# An antibody interface on a deazaflavin-dependent oxidoreductase

Target sequence: MSDWNDKVIAEFRANGGQVGGHFAGEPLLLLHTVGAKSGQPRVHPMMYQKVDGGYAVFASKAGAPTNPDWYHNLIANPQTRAEIGTDTVELVARVATGDERERIWSAQKAAYPFFAEYERKTTRQIPVVVLEPAP

Starting antibody Fv: VH: EVHLVESGGGLVQPGRSLRLSCAASGFTIKLFDMHWVRQAPGKGLEWVSDIQRRTGKAGYADSVKGRFTVSRDNAKNSLYLQMNSLRGEDTAIYYCAKDYYYPSDDGLYTNWVWGQGTTVTVSS VL: DIQMTQSPILLSASVGDRVTITCRASQSVDLLLNWYQQRTNGSPRLLIYAASNLESGVPSRFSGSGSGTDFTLTINSLQPDDEADYYCQQQFQYSGYTFGAGTRLEIK

Folding the sequences together gives this model.
């Protein structure tokens, strides 16, 4: 896959969840998924929004016309985990809908206006996935 | 509508100073990384400087380090480039640019929005 | 700073031709290499990001390839509107986003 992702993952783990440069002070997590077809573990760095009861992540794929593979993998296997800071947290994924989705999405676009650019580039509704702590 | 308007260019003698401004509208400047890029007559693009949105940390190309200073004024929604000890090779059109980015499975996506430029001529 | 060496400096070709432009980095930039088009009196336009990904709205006759130090922009079946300057840019170094010197593409 991308050497860039491997670099980000290594830096994240070496620096307590912090990645420098453009991402200095940004909320990043490492999402763990299982490939829906391959069964292989995968790790995805991404931005998150802290929400009531969990974390929201965005299947924006920079505005590409299709959803990212991690979204499909996560929907197929919603029991997951994420590295946040130095912690690994057990989580269960669900897709936000209705008013909840709109509140989270609007907040993300207000804080990071480039998510609005991604939205304008595609006709698909970008999924907002809420990651809640596992019981 | 996102707009960036550069100003402050002009004719200046070597060794003198000039301050460029970039007025931003349609977005809040502190929410984006901002860049200065220059283009000498008949030449290519040269990245000059940036300022990181969260930290306010500045970076500079080796060719201008120690002579140029980037800054921003969030209340005026403006970016500045202070250019000291100007040389003939600093003659260029200077652009400011708004940058956004996102880590993705395909690597880092960035797509800059550019201003129209302001011309600096350094001549004796 | 990472130096980007671009070739050719000047390229003259006809409508319908296939052309390639190359970009070499002085050290590995992984996949973090963009290609831009700049038409006369225009601002730069992103064509390709992360070495091979086509930006939305860019015609499919444009493609990018490469990784590490060696990268190629290919234009299949040139059109008159492709007359422009083309630049590579690395984004591997934080706060040091160097460009190639450019390639001028002239259509005969």
């Amino acid at each position: 896959m991308s050497d860039w992702n491997d670099k980000v993952i290594a830096e994240f783990r070496a620096n307590g969840g912090q990645v420098g440069g453009h991402f200095a002070g940004e909320p990043l997590l490492l999402l763990h998924t299982v490939g829906a077809k391959s069964g292989q573990p995968r790790v995805h760095p991404m931005m998150y929004q802290k929400v009531d009861g969990g974390y929201a992540v965005f299947a924006s794929k920079a505005g590409a016309p299709t959803n990212p593979d991690w979204y499909h993998n996560l929907i197929a296997n919603p029991q997951t985990r994420a590295e946040i800071g130095t912690d690994t947290v057990e989580l269960v994924a669900r897709v936000a809908t209705g008013d909840e989705r709109e509140r989270i999405w609007s907040a993300q676009k207000a804080a990071y206006p480039f998510f609005a650019e991604y939205e304008r580039k595609t006709t698909r509704q970008i999924p907002v996935v809420v990651l809640e702590p596992a019981p | 509508e996102v707009h960036l308007v550069e100003s402050g260019g002009g004719l200046v003698q070597p060794g003198r100073s000039l301050r460029l401004s970039c007025a931003a509208s349609g977005f809040t400047i502190k929410l984006f990384d901002m860049h200065w890029v220059r283009q000498a007559p008949g030449k290519g693009l040269e990245w000059v400087s940036d300022i990181q949105r969260r930290t306010g940390k500045a970076g500079y190309a080796d060719s201008v380090k120690g002579r140029f200073t980037v800054s921003r004024d969030n209340a005026k929604n403006s970016l500045y480039l202070q250019m000291n000890s100007l040389r003939g090779e600093d003659t260029a059109i200077y652009y400011c640019a708004k940058d956004y980015y996102y880590p993705s499975d395909d690597g880092l996506y960035t797509n800059w929005v550019w201003g129209q430029g302001t011309t600096v001529t350094v001549s004796s | 700073d990472i130096q980007m060496t671009q070739s050719p400096i000047l390229l003259s070709a006809s409508v319908g031709d296939r052309v390639t432009i190359t970009c070499r980095a002085s050290q590995s930039v992984d996949l973090l290499l963009n290609w831009y088009q700049q038409r006369t009196n225009g601002s730069p336009r992103l064509l390709i990001y992360a070495a091979s990904n086509l930006e939305s709205g860019v015609p499919s006759r444009f493609s990018g390839s490469g990784s590490g130090t060696d990268f190629t922009l290919t234009i299949n079946s040139l059109q008159p509107d492709d007359e422009a300057d083309y630049y590579c840019q690395q984004q591997f170094q934080y706060s040091g986003y160097t460009f190639g010197a450019g390639t001028r593409l002239e259509i005969k």

The target is a deazaflavin-dependent oxidoreductase of the nitroreductase family, from the Terrabacteria group. Antibody residues are marked HC (heavy chain) or LC (light chain), and unmarked residues belong to the target. Numbering runs sequentially along each chain. All structures and outcomes here are computed predictions, with no assay behind them.

The site has three main parts. An N-terminal helix presents Trp4 and Lys7, a loop running from Gly21 to Glu26 offers backbone groups, aromatic rings and a negative charge, and a helical stretch displays Pro113, Phe114, Phe115 and Tyr118. The antibody's CDR-H3 loop reaches all three.

## CDR-H3 and the light chain beside it

The first mutant swaps HC Tyr101 to Asp in CDR-H3 and LC Gln91 to Val in CDR-L3, and it ranks lower than the start. The tyrosine rests against His22, while the glutamine has no consistent target partner. The mutant cannot be placed reliably on the target, so its contacts cannot show which swap matters. The starting design stays.

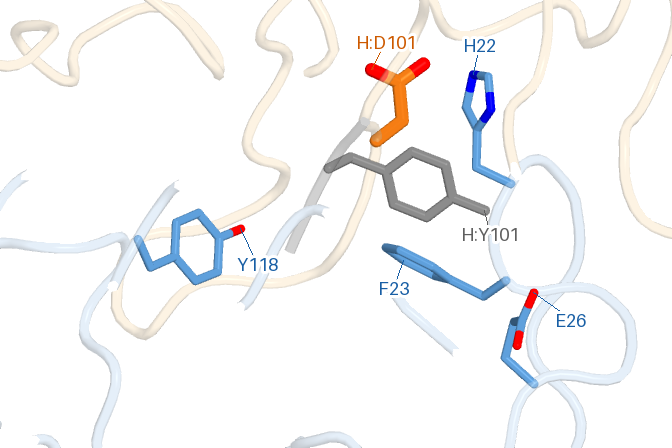
HC Tyr101 to Asp, with the old side chain gray, the new one orange, and target residues His22, Phe23, Glu26 and Tyr118 blue. The close-ups each come from a single predicted structure, whose polar contacts are dashed; the text follows the consensus of the predictions, so the two can differ.

## Around the target's Gly21–Glu26 loop

Changing HC Arg54 to Lys in CDR-H2 and LC Phe92 to Tyr in CDR-L3 is expected to help. Lysine keeps arginine's salt bridge with Glu26 and hydrogen bond to Tyr112, though it lets go of Gly25. Tyrosine still lies against Lys7, now hydrogen bonds to it, and also reaches Trp4. Elsewhere, LC Asp30 stops pressing on the like-charged Asp3. The added hydroxyl plausibly contributes, but neither swap is tested alone. Both carry forward.

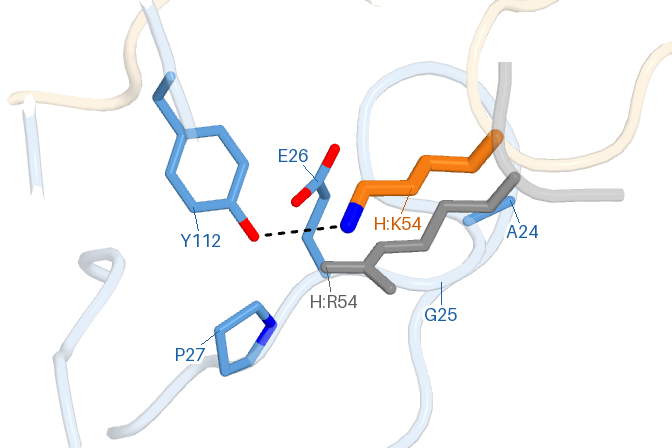
HC Arg54 to Lys beside target Gly25, Glu26 and Tyr112.

With HC Gln52 to His in CDR-H2 and HC Pro103 to Leu in CDR-H3, the next mutant ranks higher than the best design so far. Glutamine hydrogen bonds to the Gly21 backbone; histidine does too, while adding a bond to the His22 backbone and leaning on Ala24. HC Thr55 also meets Ala24. Leucine retains proline's contact with Phe23 and trades Met46 and Met47 for Trp4 and Pro45. Together these changes seem to outweigh lost contacts between HC Tyr102 and Phe114 and between HC Asp105 and His44. Both swaps are kept.

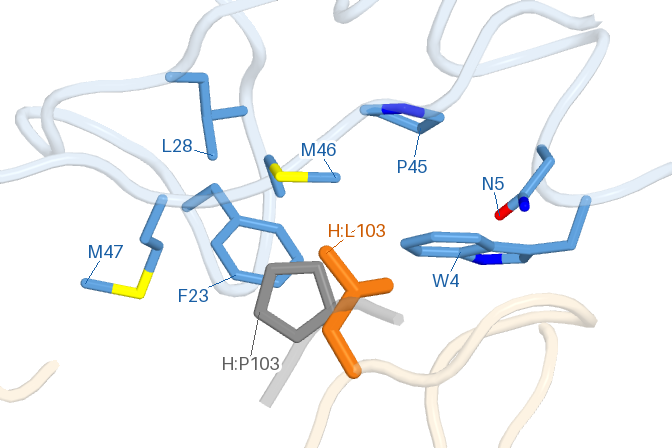
HC Pro103 to Leu among target Trp4, Phe23, Pro45, Met46 and Met47.

Swapping HC His52 to Leu and HC Arg53 to His is predicted to destabilize the complex greatly. Leucine's side chain cannot hydrogen bond and only grazes Gly21. The new histidine, shorter than arginine and usually neutral, loses the Glu26 salt bridge, and HC Thr55 leaves Ala24. The likely cost is CDR-H2's polar hold on the loop, and the pair is dropped.

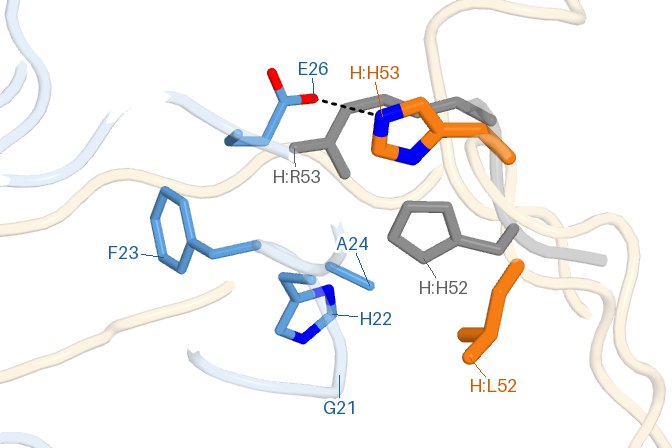
HC His52 to Leu and HC Arg53 to His facing target Gly21, His22, Ala24 and Glu26.

Pairing HC His52 to Asn with the same HC Arg53 to His ranks lower, though less severely. The salt bridge and the HC Thr55 contact again disappear, but asparagine preserves a hydrogen bond to the Gly21 backbone. These two mutants differ only at HC position 52, which suggests that a hydrogen-bonding side chain suits it better than a hydrophobic one. The best design so far stands.

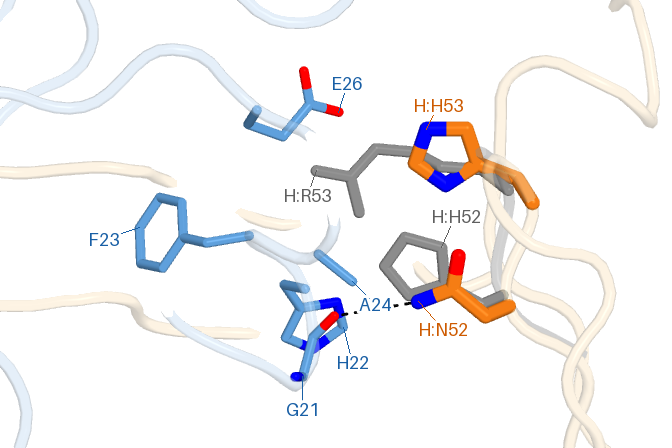
HC His52 to Asn and HC Arg53 to His facing target Gly21, His22, Ala24 and Glu26.

## Heavy-chain contacts across the helices and loop

The mutant with HC Leu31 to Trp in CDR-H1 and HC Gly107 to Met in CDR-H3 ranks about level and is set aside. Tryptophan sits on Pro113 just as leucine does. Glycine skims the target's N-terminus, and methionine finds no lasting partner. HC Tyr102 gains contacts with Gln108, Tyr112 and Phe114, while LC Tyr92 loses its packing against Lys7. The added bulk appears to bring no net benefit.

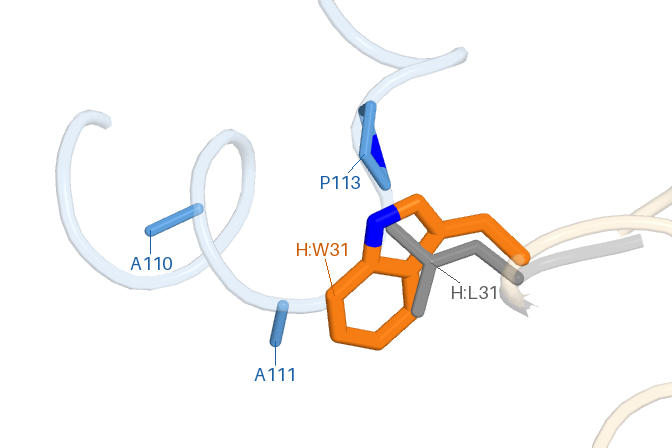
HC Leu31 to Trp near target Ala110, Ala111 and Pro113.

Changing HC Arg53 to Met and HC Thr55 to Val is expected to hurt. Valine preserves threonine's contact with Ala24, but methionine can only lie against Glu26, where arginine pairs with its charge. A new backbone hydrogen bond from HC Tyr102 to Tyr118 apparently does not compensate, and neither swap is kept. The missing salt bridge is a shared suspect in the mutants lacking HC Arg53, although each carries a second swap.

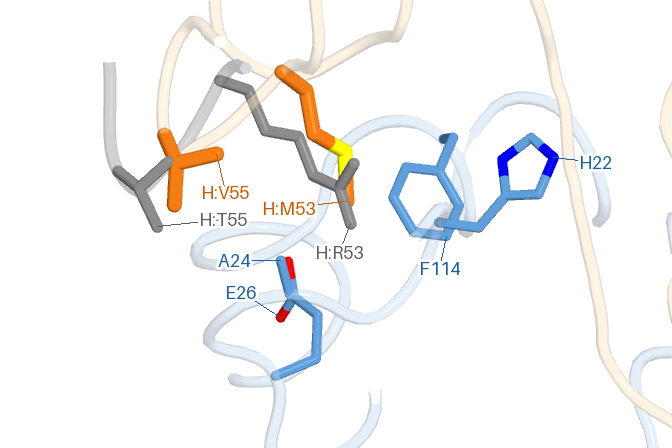
HC Arg53 to Met and HC Thr55 to Val near target His22, Ala24 and Glu26.

Within CDR-H3, HC Tyr100 to Asp plus HC Leu108 to Val leaves predicted stability about unchanged. Aspartate gives up the ring's packing against Phe114 and Tyr118, and the shorter valine holds His22 and Phe23 but misses Trp4. Neighbors may make up the difference, as HC Leu103 gains Met47 and Phe114 and HC Tyr102 gains Lys121. The pair is not adopted.

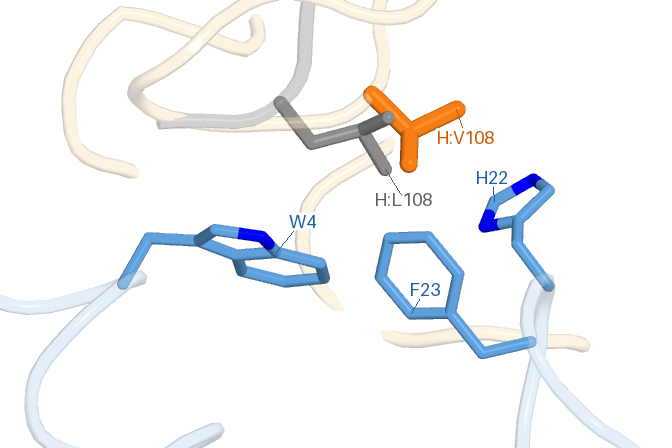
HC Leu108 to Val beside target Trp4, His22 and Phe23.

Combining HC Tyr100 to Asp with HC Tyr101 to Phe is expected to make little difference. Aspartate again loses the aromatic contacts. Phenylalanine touches His22 and Phe114 as well as tyrosine's partner Phe23, while HC Leu108 slips off Phe23. The HC Tyr100 ring thus looks dispensable, at least when a neighbor covers Phe114. The best design so far is unchanged.

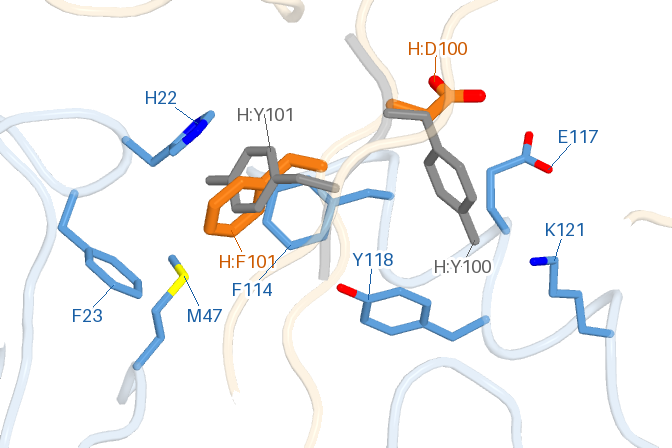
HC Tyr101 to Phe and HC Tyr100 to Asp among target His22, Phe23, Phe114 and Tyr118.

## The target's N-terminus

Swapping HC Asp33 to Glu in CDR-H1 and LC Leu32 to Val in CDR-L1 gives a mutant that ranks far lower and is discarded. Beforehand, the leucine lies against Trp4 and the aspartate has no persistent target contact. Afterward, the binding arrangement is too uncertain to read. Valine might fall short of Trp4, or the longer glutamate might disturb nearby loops, but both ideas are conjecture.

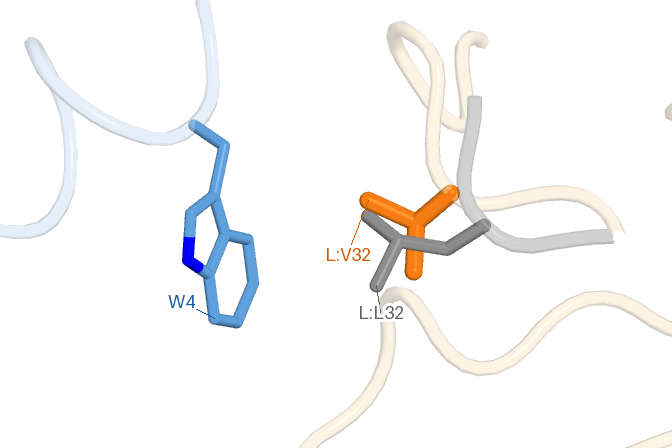
LC Leu32 to Val beside target Trp4.

Together, HC Asp106 to Ile in CDR-H3 and LC Ser28 to Asp in CDR-L1 are predicted to destabilize the complex. Isoleucine, like the aspartate it replaces, only brushes the N-terminus. The LC swap turns a glancing neutral contact into a negative charge near Asp3. Repulsion may therefore outweigh new contacts from the HC Leu103 backbone to Tyr118 and from LC Tyr97 to His22. Neither swap stays.

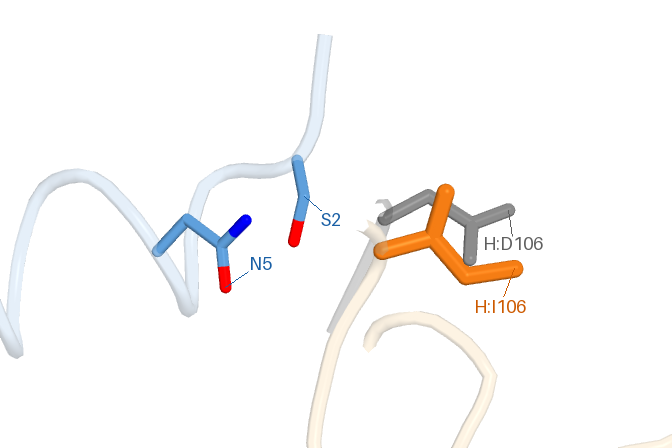
HC Asp106 to Ile near target Ser2 and Asn5.

Changing LC Asp30 to Gln in CDR-L1 and LC Tyr94 to Ser in CDR-L3 is expected to hurt badly. Although close to Asp3, the aspartate hydrogen bonds to Ser2 and to the backbone of Asp3 and Trp4. The tyrosine covers Gly21 and His22, which a small serine could hardly match. Relieving a charge conflict may not be worth risking those contacts, but the mutant has no dependable bound structure to confirm this. It is dropped.

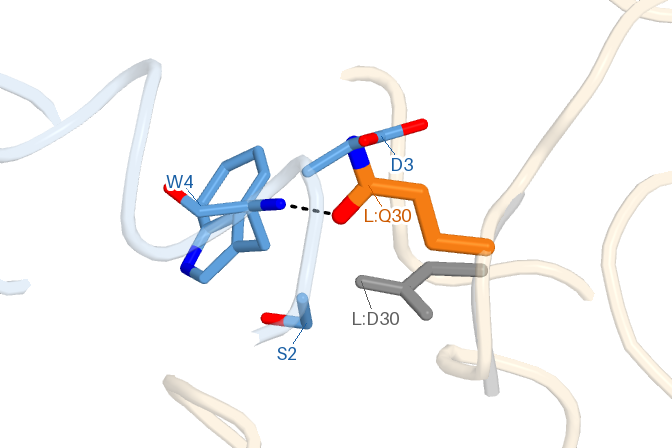
LC Asp30 to Gln near target Ser2, Asp3 and Trp4.

## From the Pro113 helix to His22

The mutant carrying HC Tyr100 to Arg and HC Asp106 to Pro ranks lower and is not kept. Arginine preserves the packing against Phe114 and Tyr118 and adds a salt bridge to Glu117, while proline loses only a faint touch on Ser2. These contacts do not explain the outcome. Proline might constrain CDR-H3 unfavorably, but its effect is not isolated.

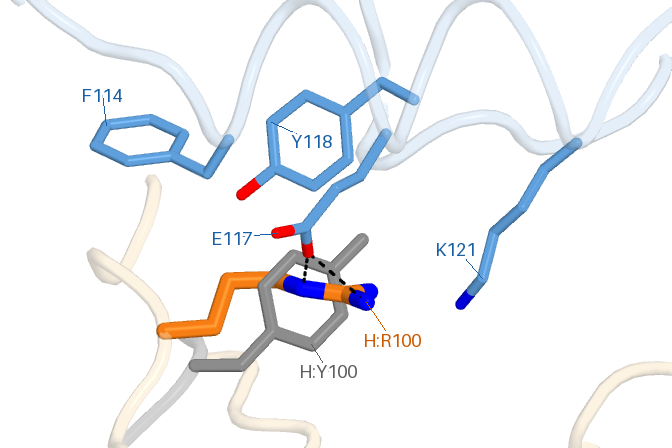
HC Tyr100 to Arg among target Phe114, Glu117, Tyr118 and Lys121.

Swapping HC Phe32 to Ser in CDR-H1 and HC Tyr101 to Asp is predicted to destabilize the complex sharply. The original rings rest on Pro113 and Phe23, respectively, and the mutant's placement is unreliable. Lost aromatic packing is a possible cause, though this pair cannot show which ring matters. Both remain in the best design so far.

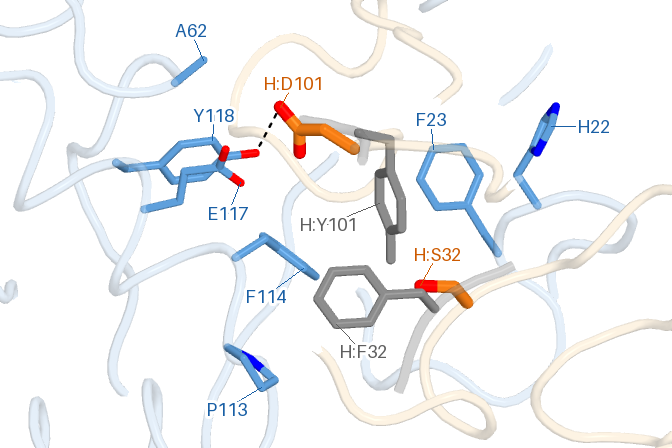
HC Tyr101 to Asp and HC Phe32 to Ser near target His22, Phe23, Pro113 and Phe114.

Swapping HC Leu31 to Lys in CDR-H1 and HC Tyr101 to Asp is predicted to stabilize the complex greatly, and both carry forward. Lysine keeps leucine's contact with Pro113 and adds hydrogen bonds to the Ala110 and Ala111 backbone, whose carbonyls are natural partners for its amine. Aspartate lies against His22, whereas tyrosine meets Phe23. HC Tyr100 now hydrogen bonds to Glu26, and HC Tyr102 bonds to Ser60 and regains Phe114. Packing is lost between HC Thr55 and Ala24 and between LC Tyr92 and Lys7.

The same aspartate appears in two lower-ranked mutants, so its companions evidently matter. Lysine is an attractive explanation for the gain, but it is never tested alone.

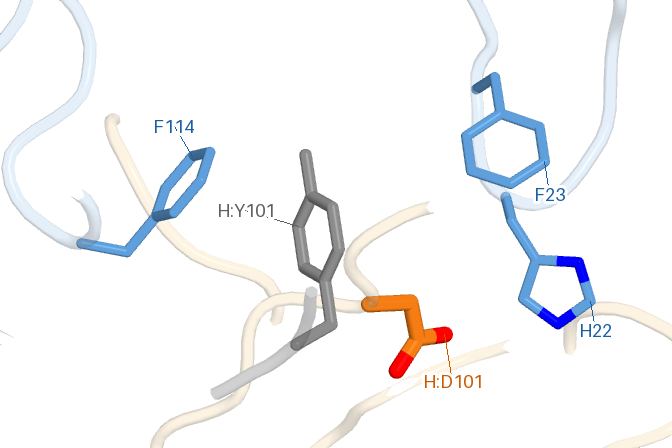
HC Tyr101 to Asp beside target His22, Phe23 and Phe114.

With HC Asp99 to Ser in CDR-H3 and LC Gln93 to Gly in CDR-L3, the next mutant ranks lower and is set aside. Before and after, the HC position has no regular target partner and the LC position merely grazes His22. The losses lie elsewhere: HC His52 leaves Ala24, and HC Lys54 loses hydrogen bonds to Tyr112 and the Gly25 backbone, both present in the best design so far. One or both original residues may support loop shape indirectly.

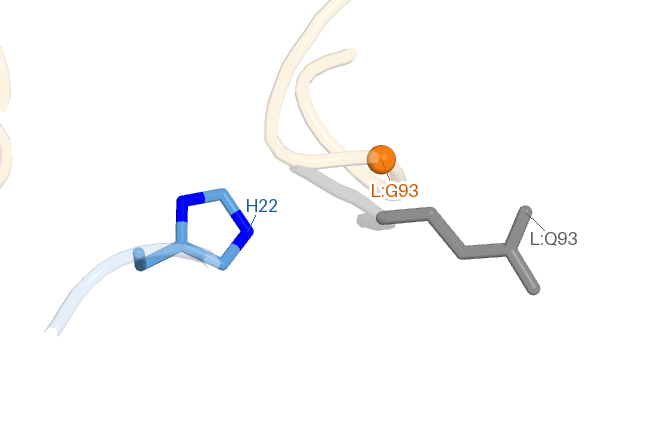
LC Gln93 to Gly near target His22.

## The whole interface

The overall best design ranks far higher than the start and has a confidently predicted interface. It combines HC Leu31 to Lys, HC Gln52 to His, HC Arg54 to Lys, HC Tyr101 to Asp, HC Pro103 to Leu and LC Phe92 to Tyr.

Final sequence: VH: EVHLVESGGGLVQPGRSLRLSCAASGFTIKKFDMHWVRQAPGKGLEWVSDIHRKTGKAGYADSVKGRFTVSRDNAKNSLYLQMNSLRGEDTAIYYCAKDYDYLSDDGLYTNWVWGQGTTVTVSS VL: DIQMTQSPILLSASVGDRVTITCRASQSVDLLLNWYQQRTNGSPRLLIYAASNLESGVPSRFSGSGSGTDFTLTINSLQPDDEADYYCQQQYQYSGYTFGAGTRLEIK

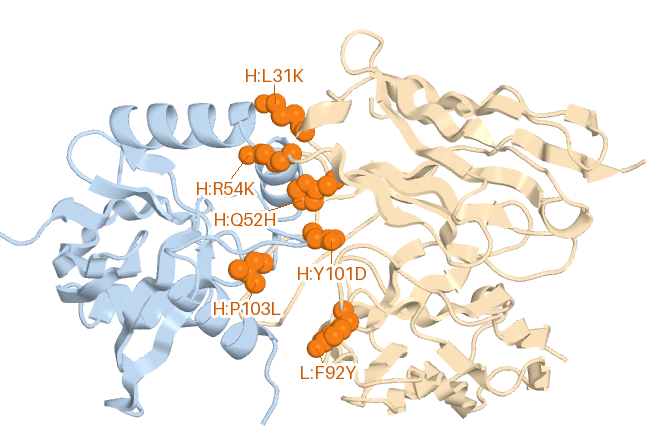
The final complex, with the target pale blue, the antibody pale orange and side chains that differ from the start as orange spheres.

Because the swaps come in pairs, preferences at single positions are inferences. Along the Gly21–Glu26 loop, the predictions favor a side chain that hydrogen bonds to the backbone, such as HC His52, with positive HC Arg53 and HC Lys54 facing Glu26. Near Pro113, they favor aromatic HC Phe32 and the long hydrogen-bond donor HC Lys31, in whose company HC Asp101 fits.

The hydrophobic surfaces are predicted to suit HC Tyr102 against Phe114, Phe115 and Tyr118, and nonpolar HC Leu103 and HC Leu108 against Phe23. The favored light chain places LC Leu32 and LC Tyr92 on Trp4, with that tyrosine also bonding to Lys7, and keeps LC Asp30 at Ser2 and LC Tyr94 over Gly21 and His22.

The predictions argue against removing the HC Arg53 charge, making HC position 52 hydrophobic, adding another acid near Asp3, or shrinking HC Phe32, LC Leu32 or LC Tyr94. They also suggest caution about introducing proline or glycine into the loops, even at positions that scarcely meet the target.